Substitutions in a nanobody against a Rheinheimera acyltransferase

The target is the PEP-CTERM/exosortase system-associated acyltransferase from Rheinheimera.

Target sequence: MSLGFAANNAAVLTEQEQAVDVNKPWHHFLHYFQATQANSAQQKKRVYRLRHKVYCEELQFEPTRVGRLEQDNFDQRSVHIAVNHLASNTIAGTVRIVTSSDNHELLPIEQHFDNEWIDTSFAPQNFDRQHICEISRLAVPAEIRCATSLTPNALSAERSCSKLVAISLYLIAQITCLRAGRVHAYVMIEPALARALRRVGIHFIQIGKPIAFNGIRAPYYLDARTISSTLNADYLQLHTMLEAQLSDTLSNARPQLALCYSASQV

Starting nanobody, numbered sequentially along the chain: QVQLQESGGGLVQPGGSLRLSCAASGTIFRLNFMGWYRQAPGKERELVASILPGNDIFYAESVEGRFTISRDNVKNTLYLQMNSLKPEDTAMYYCRDLLRNSWGQGTQVTVSS

The predicted pose of the binder on its target:
């Protein structure tokens, strides 16, 4: 993960805190944006195209790819999340959740931090592989990060909601992890981003030393079950709305599948 | 699928009142994430009022203090009480289920000028 990616994410969260200028912005979010899982090959292709736009084209952290899709070996065992912009039918942001099914399927964080865990109580090796995940590859394009128009006539409320996309992606990832029974979530982020997320009420615990890798990044742990008790009131309202939206998406599937995810996996 | 049907529109004098209703039917649900929108001729559709769980309510500045959103989960009906109506309130009014992105067909409100 490159320095520009981590600095970009911290800047987005800082802009959201500074530039939210409408009352109760979570009332507006559903007017403009919709959270979904990218399950089909075509939906995933749109996600990989957005990652290419952000990582390869805007930030130039990765080389440009033939076909303009940014992918890696973790994508085949990941859940992909998209926040869609309704009026333009484009993806406003994406994040992925990397899973593990056995001891040979390492999380990206496990490849970077051998034998140097600060707090061994939270090391991935202490948990069943079915209960761990890593949140990575957050991509929010420049027009969303800078609150520029997605359409020529975007309202001030839409621009304010566009600034919430990055935090919404983290909240959706947490909801998705919890529903999958993968309550032990990891991130590899800059300490500045971890501090910004803490101000929102997302309390990542540092579990390893910072490393010099395109800036300074450290491994962090979150028990996904705790987020409702730590979020600021405003972001708790956003979380509740996002949780309801994701539950409605599952309710359009068979009810038995929805119950399996909600009742038995924590 | 949710089906939404608005009613209660009509012609009213400035300063008058109307109460719009939105009857919801279809799959079992609560009216937990609902909104009223309006579209005047030649203008874009705008949010007028919305209601989220815990009676978390938003009003557009142009209607605050004059309009009241409410819901009756027994009757599966969303309401918009509109008082002190102005000619600028003339529009087609739409009910929306925010989670399912479902719209009603609208009810016309005309405030005579």

All structures and binding effects described here come from computation rather than measurement.

Problem 1. The starting design is the incumbent, meaning the best so far. In its CDR3 loop, Arg100 lies against target Asp248 and forms a salt bridge with it. What does the substitution Arg100 to Tyr do?

Solution. Computed binding goes down sharply, and no reliable bound arrangement is predicted. Tyrosine is neutral, so losing the charge pair is the likely cause. The incumbent stays.

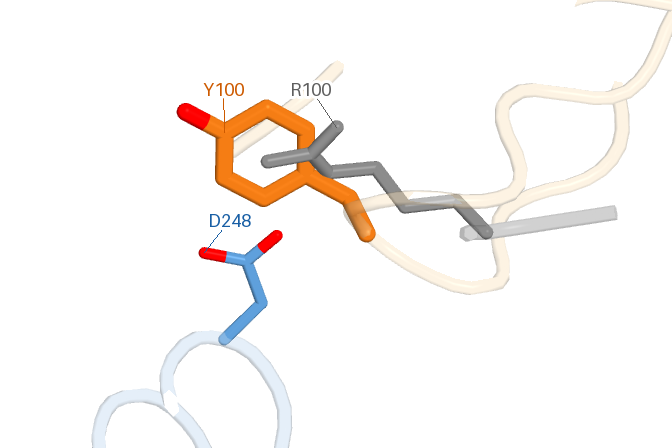
Arg100 to Tyr, with the old side chain in gray, the new one in orange and target Asp248 in blue. In every panel, a dashed line is a polar contact in that particular model; the discussion ignores those that don't recur across predictions.

Problem 2. Binder Pro53, in CDR2, makes no consistent contact with the target. What follows from changing Pro53 to Arg?

Solution. Computed binding goes up, and this variant becomes the incumbent. Arg53 rests against target Thr240 and makes a backbone hydrogen bond with target Gln237. Binder Phe33 also reaches Thr240, while binder Asp56 loses its backbone hydrogen bond with target His27. A longer side chain and a freer backbone may help the loop meet the helix carrying Gln237 and Thr240.

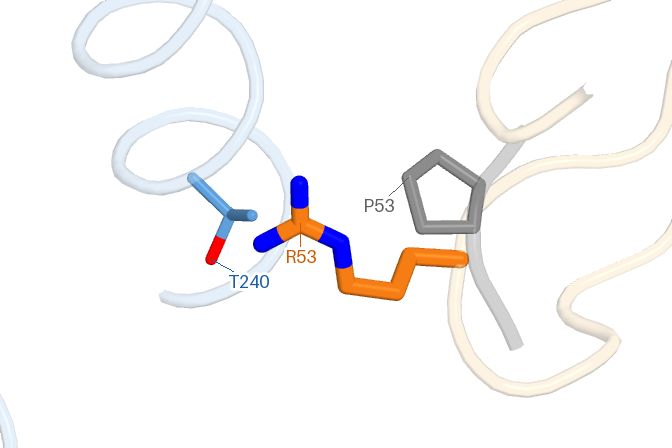
Pro53 to Arg, beside target Thr240.

Problem 3. In the binder's CDR3, Arg96 touches target His31 and hydrogen bonds to both it and the backbone of target Leu30. How does Arg96 to Tyr fare?

Solution. There is a large drop in computed binding, and the binder cannot be placed with confidence. A rigid ring probably cannot reproduce the hydrogen bonds of flexible arginine. Arg96 is kept.

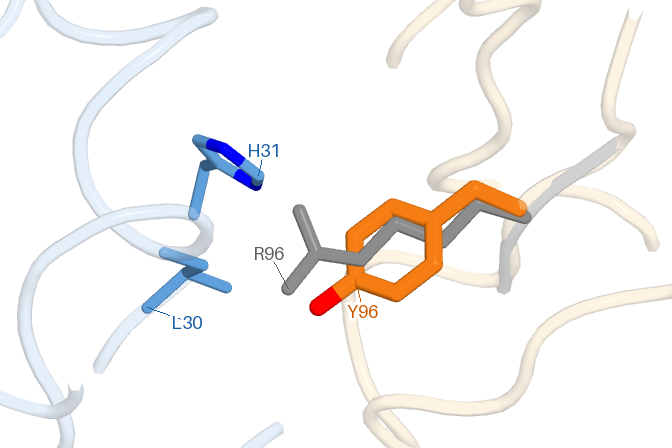
Arg96 to Tyr, overlaid on the earlier pose, with target Leu30 and His31.

Problem 4. Binder Ser50, in CDR2, hydrogen bonds to target His27. What is the effect of Ser50 to Arg?

Solution. Computed binding falls steeply, leaving no dependable pose. Arginine is plausibly too long for a spot where a small hydroxyl already reaches the histidine. Ser50 remains.

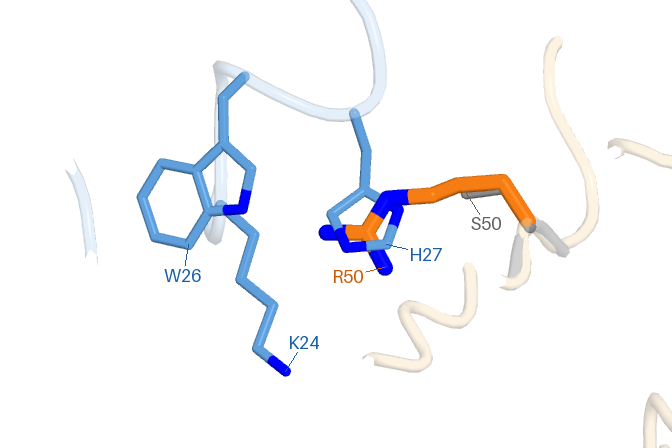
Ser50 to Arg, overlaid on the earlier pose, with target Lys24, Trp26 and His27.

Problem 5. The ring of binder Phe58, in CDR2, lies against target His27 and His28. What happens on changing Phe58 to Leu?

Solution. This trial sends computed binding far down, with no trustworthy pose. Leucine is still hydrophobic, but it lacks the flat aromatic face that probably suits the histidines. The incumbent holds.

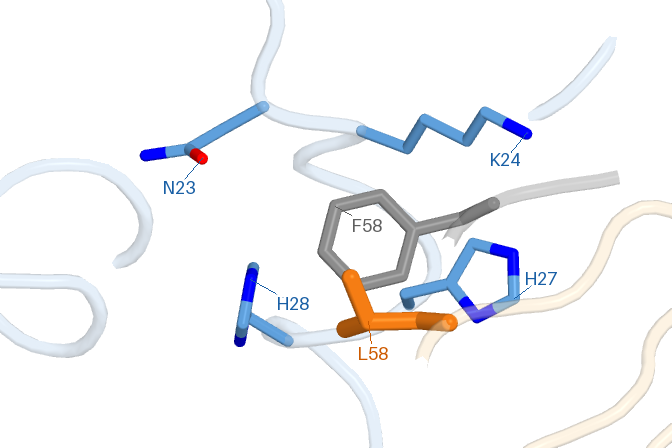
Phe58 to Leu, with target Asn23, Lys24, His27 and His28.

Problem 6. Binder Phe58 therefore still sits against target His27 and His28. What about Phe58 to Arg?

Solution. Computed binding goes down a long way, and the complex is too uncertain to read contacts from. Arginine removes the ring and may bring an unwelcome positive charge near target Lys24. The substitution is dropped.

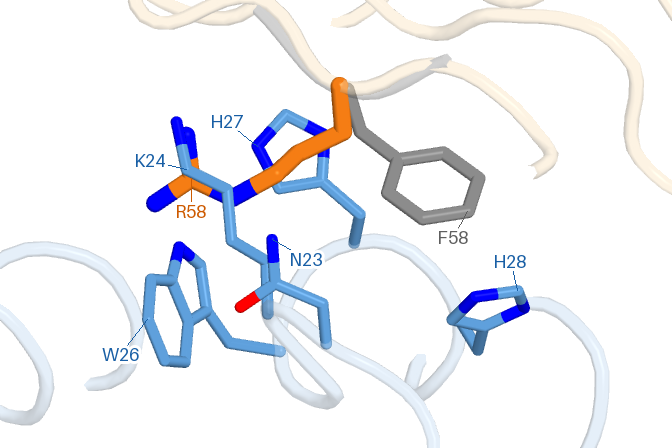
Phe58 to Arg, overlaid on the earlier pose, with target Lys24, His27 and His28.

Problem 7. Binder Phe33, in CDR1, leans on target Thr240 and Met241. Which way does Phe33 to Trp move computed binding?

Solution. It goes down heavily, and no convincing pose emerges. The larger double ring may not fit against this helix. The binder keeps Phe33.

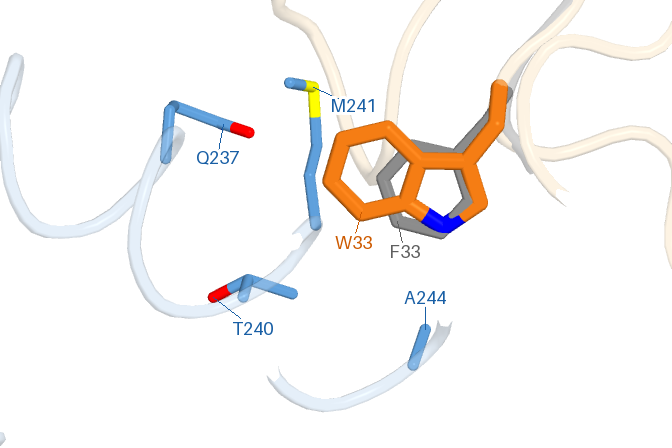
Binder Phe33 to Trp, overlaid on the earlier pose, with target Gln237, Thr240, Met241 and Ala244.

Problem 8. Back in CDR2, binder Phe58 contacts target His27 and His28. What does Phe58 to Tyr do?

Solution. Computed binding goes up, and Tyr58 joins Arg53 in the incumbent. It keeps both histidine contacts and adds a hydrogen bond to His28. Taken with the leucine and arginine trials, this suggests that the site favors an aromatic ring, with the hydroxyl as a bonus.

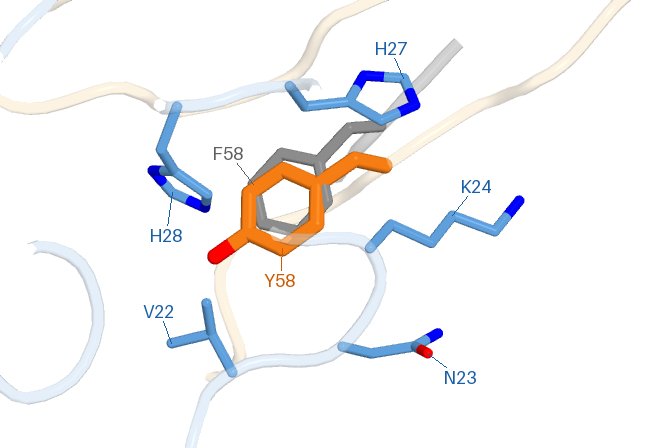
Phe58 to Tyr, with target Asn23, Lys24, His27 and His28.

Problem 9. Binder Ser50 still hydrogen bonds to target His27. How does Ser50 to Asp compare?

Solution. Computed binding ends up far lower, so serine stays. Asp50 touches and hydrogen bonds to target His27 and His31, but the binder shifts. Its Phe33 leaves target Gln237 and Thr240 for Ala244. In its framework, Tyr37 and Leu47 gain contacts with His31, while Arg45 loses a backbone hydrogen bond to it. The contacts alone do not explain the drop. Burying a charge here may be costly, which would also fit the arginine result.

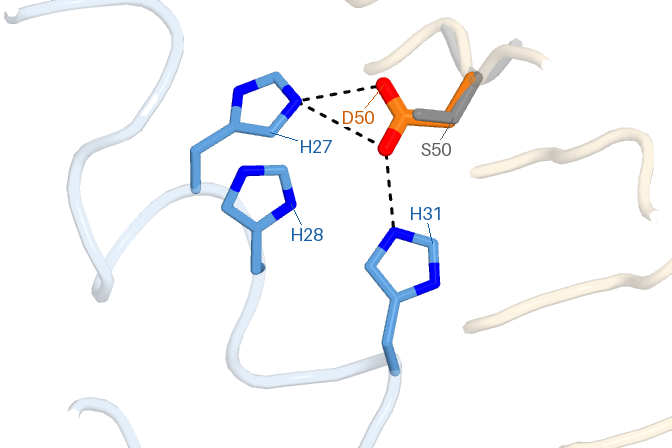
Ser50 to Asp, with the earlier binder overlaid on the new pose, near target His27, His28 and His31.

Problem 10. Binder Asp56, in CDR2, forms a salt bridge with target Lys24, hydrogen bonds to target Trp26 and His27, and rests on His27. It also lies near the like charge of target Asp234. What comes of Asp56 to Ser?

Solution. Computed binding goes down markedly. Ser56 keeps only a hydrogen bond to His27. The lost salt bridge and neighboring contacts apparently outweigh any relief from repulsion. Asp56 is retained.

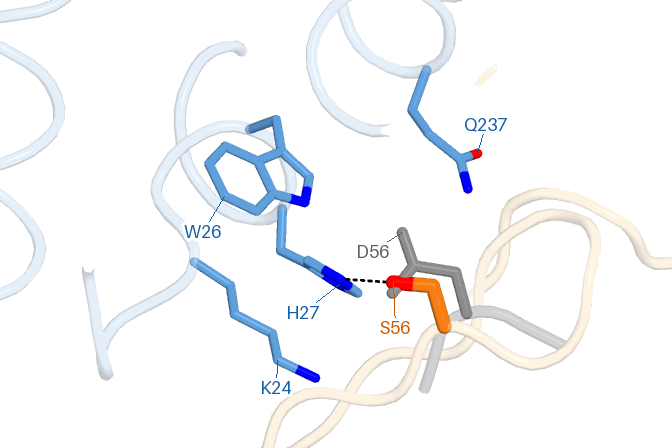
Asp56 to Ser, with target Lys24, Trp26, His27 and Gln237.

Problem 11. In the current incumbent, binder Arg96 only grazes target Leu30 and His31. What happens with Arg96 to Phe?

Solution. Computed binding goes down, and the incumbent stands. Phe96 just brushes His31, and the pose moves. Binder Leu52, Asp56 and Leu99 gain contacts with target Met241, Gln237 and Gln245, respectively. Binder Phe33 loses Gln237, and hydrogen bonds from binder Arg45 and Arg53 to target His31 and Thr240 disappear. As with tyrosine, a ring seems a poor replacement for arginine's flexible polar reach.

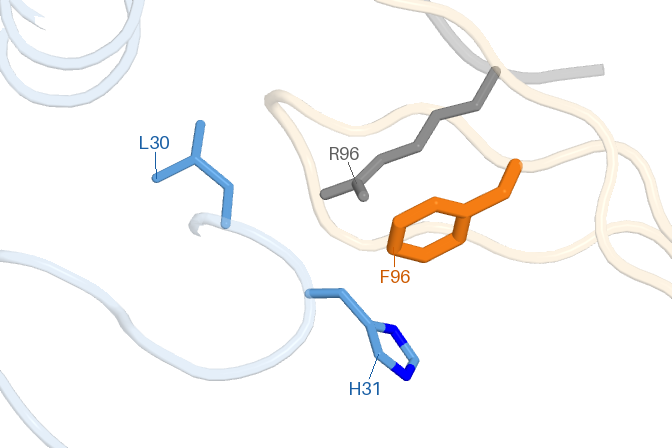
Arg96 to Phe, with target Leu30 and His31.

Problem 12. Binder Leu52, in CDR2, nestles against target His27 and Gln237. What is the result of Leu52 to Ser?

Solution. A steep fall in computed binding follows, without a reliable pose. Serine is probably too small and polar to fill the space between these two helical stretches. Leu52 stays.

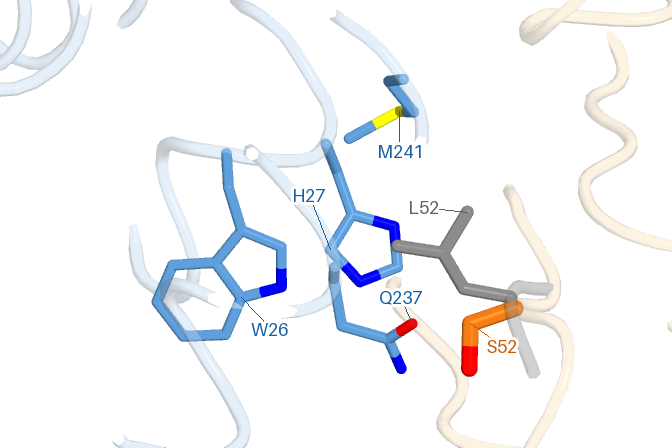
Leu52 to Ser, overlaid on the earlier pose, with target Trp26, His27, Gln237 and Met241.

Problem 13. Binder Asn101, in CDR3, has no regular partner on the target. How does Asn101 to His fare?

Solution. Computed binding goes up, and His101 enters the incumbent. Its ring meets target Leu86, and the binder repositions. Binder Leu52 gains target Met241, binder Arg96 hydrogen bonds to target His31, and binder Leu99 makes a backbone hydrogen bond with target Gln245. Binder Asp56 is no longer close to target Asp234, though binder Phe33 and Arg45 lose their contacts with target Gln237 and His31. Both the new ring contact and the shift may contribute.

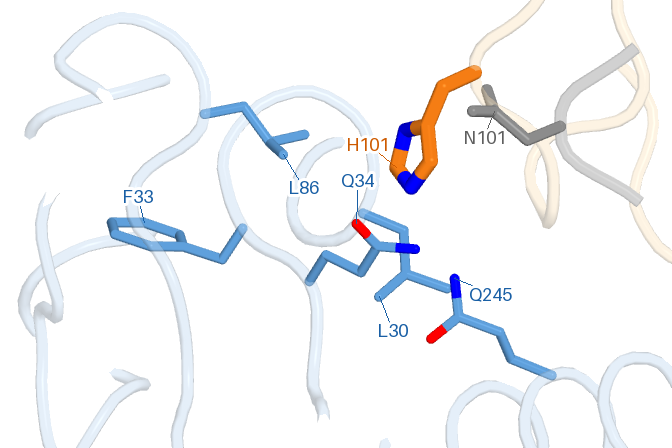
Asn101 to His, with the earlier binder overlaid on the new pose, near target Leu30, Phe33, Gln34, Leu86 and Gln245.

Problem 14. Binder Leu99, in CDR3, sits against target Met241 and Ala244 and has a backbone hydrogen bond with target Gln245. What does Leu99 to Lys do?

Solution. Computed binding drops far below the incumbent's, and the binder's placement becomes uncertain. A charged side chain is likely ill suited to this nonpolar patch. Leu99 is kept.

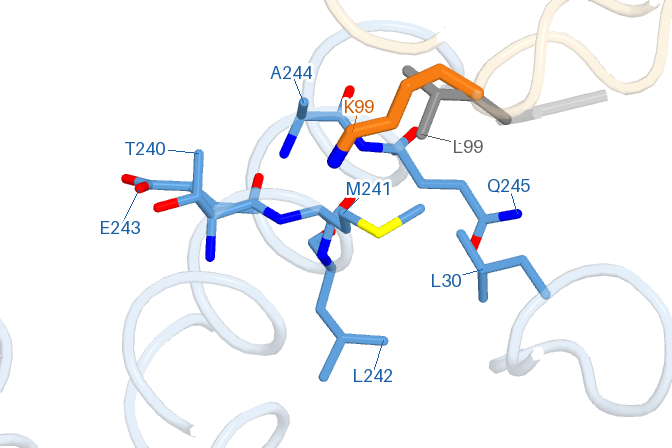
Leu99 to Lys, overlaid on the earlier pose, with target Met241, Ala244 and Gln245.

The best design overall carries Pro53 to Arg, Phe58 to Tyr and Asn101 to His. Its computed binding is far above the starting design's, and its interface is predicted with confidence.

Final sequence: QVQLQESGGGLVQPGGSLRLSCAASGTIFRLNFMGWYRQAPGKERELVASILRGNDIYYAESVEGRFTISRDNVKNTLYLQMNSLKPEDTAMYYCRDLLRHSWGQGTQVTVSS

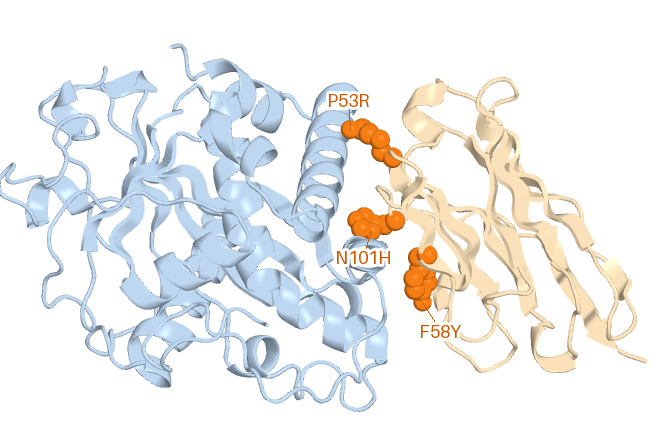
The final complex, with the target in pale blue, the binder in pale orange and the substituted side chains as orange spheres.

The predictions favor a binder that spans two helical stretches of this target. Around target Lys24 to His31, they favor a small neutral serine at binder position 50, an acidic Asp56 paired with Lys24, and a flexible polar Arg96 near His31. Binder position 58 does best with an aromatic ring, especially a tyrosine that can hydrogen bond to target His28.

Along target Gln237 to Asp248, they favor nonpolar contact from binder Phe33 and Leu99, with Leu52 bridging the two stretches. They also favor binder Arg53 against target Thr240, a positive Arg100 facing target Asp248, and His101 reaching target Leu86.

The changes to avoid in the binder, by these predictions, are charge at 50 or 99, extra bulk at 33, aromatic rings at 96 or 100, loss of the ring at 58, and shrinking 52 or 56 to serine. Computed binding rises here when an unused position gains a partner, or when an existing contact is preserved and extended.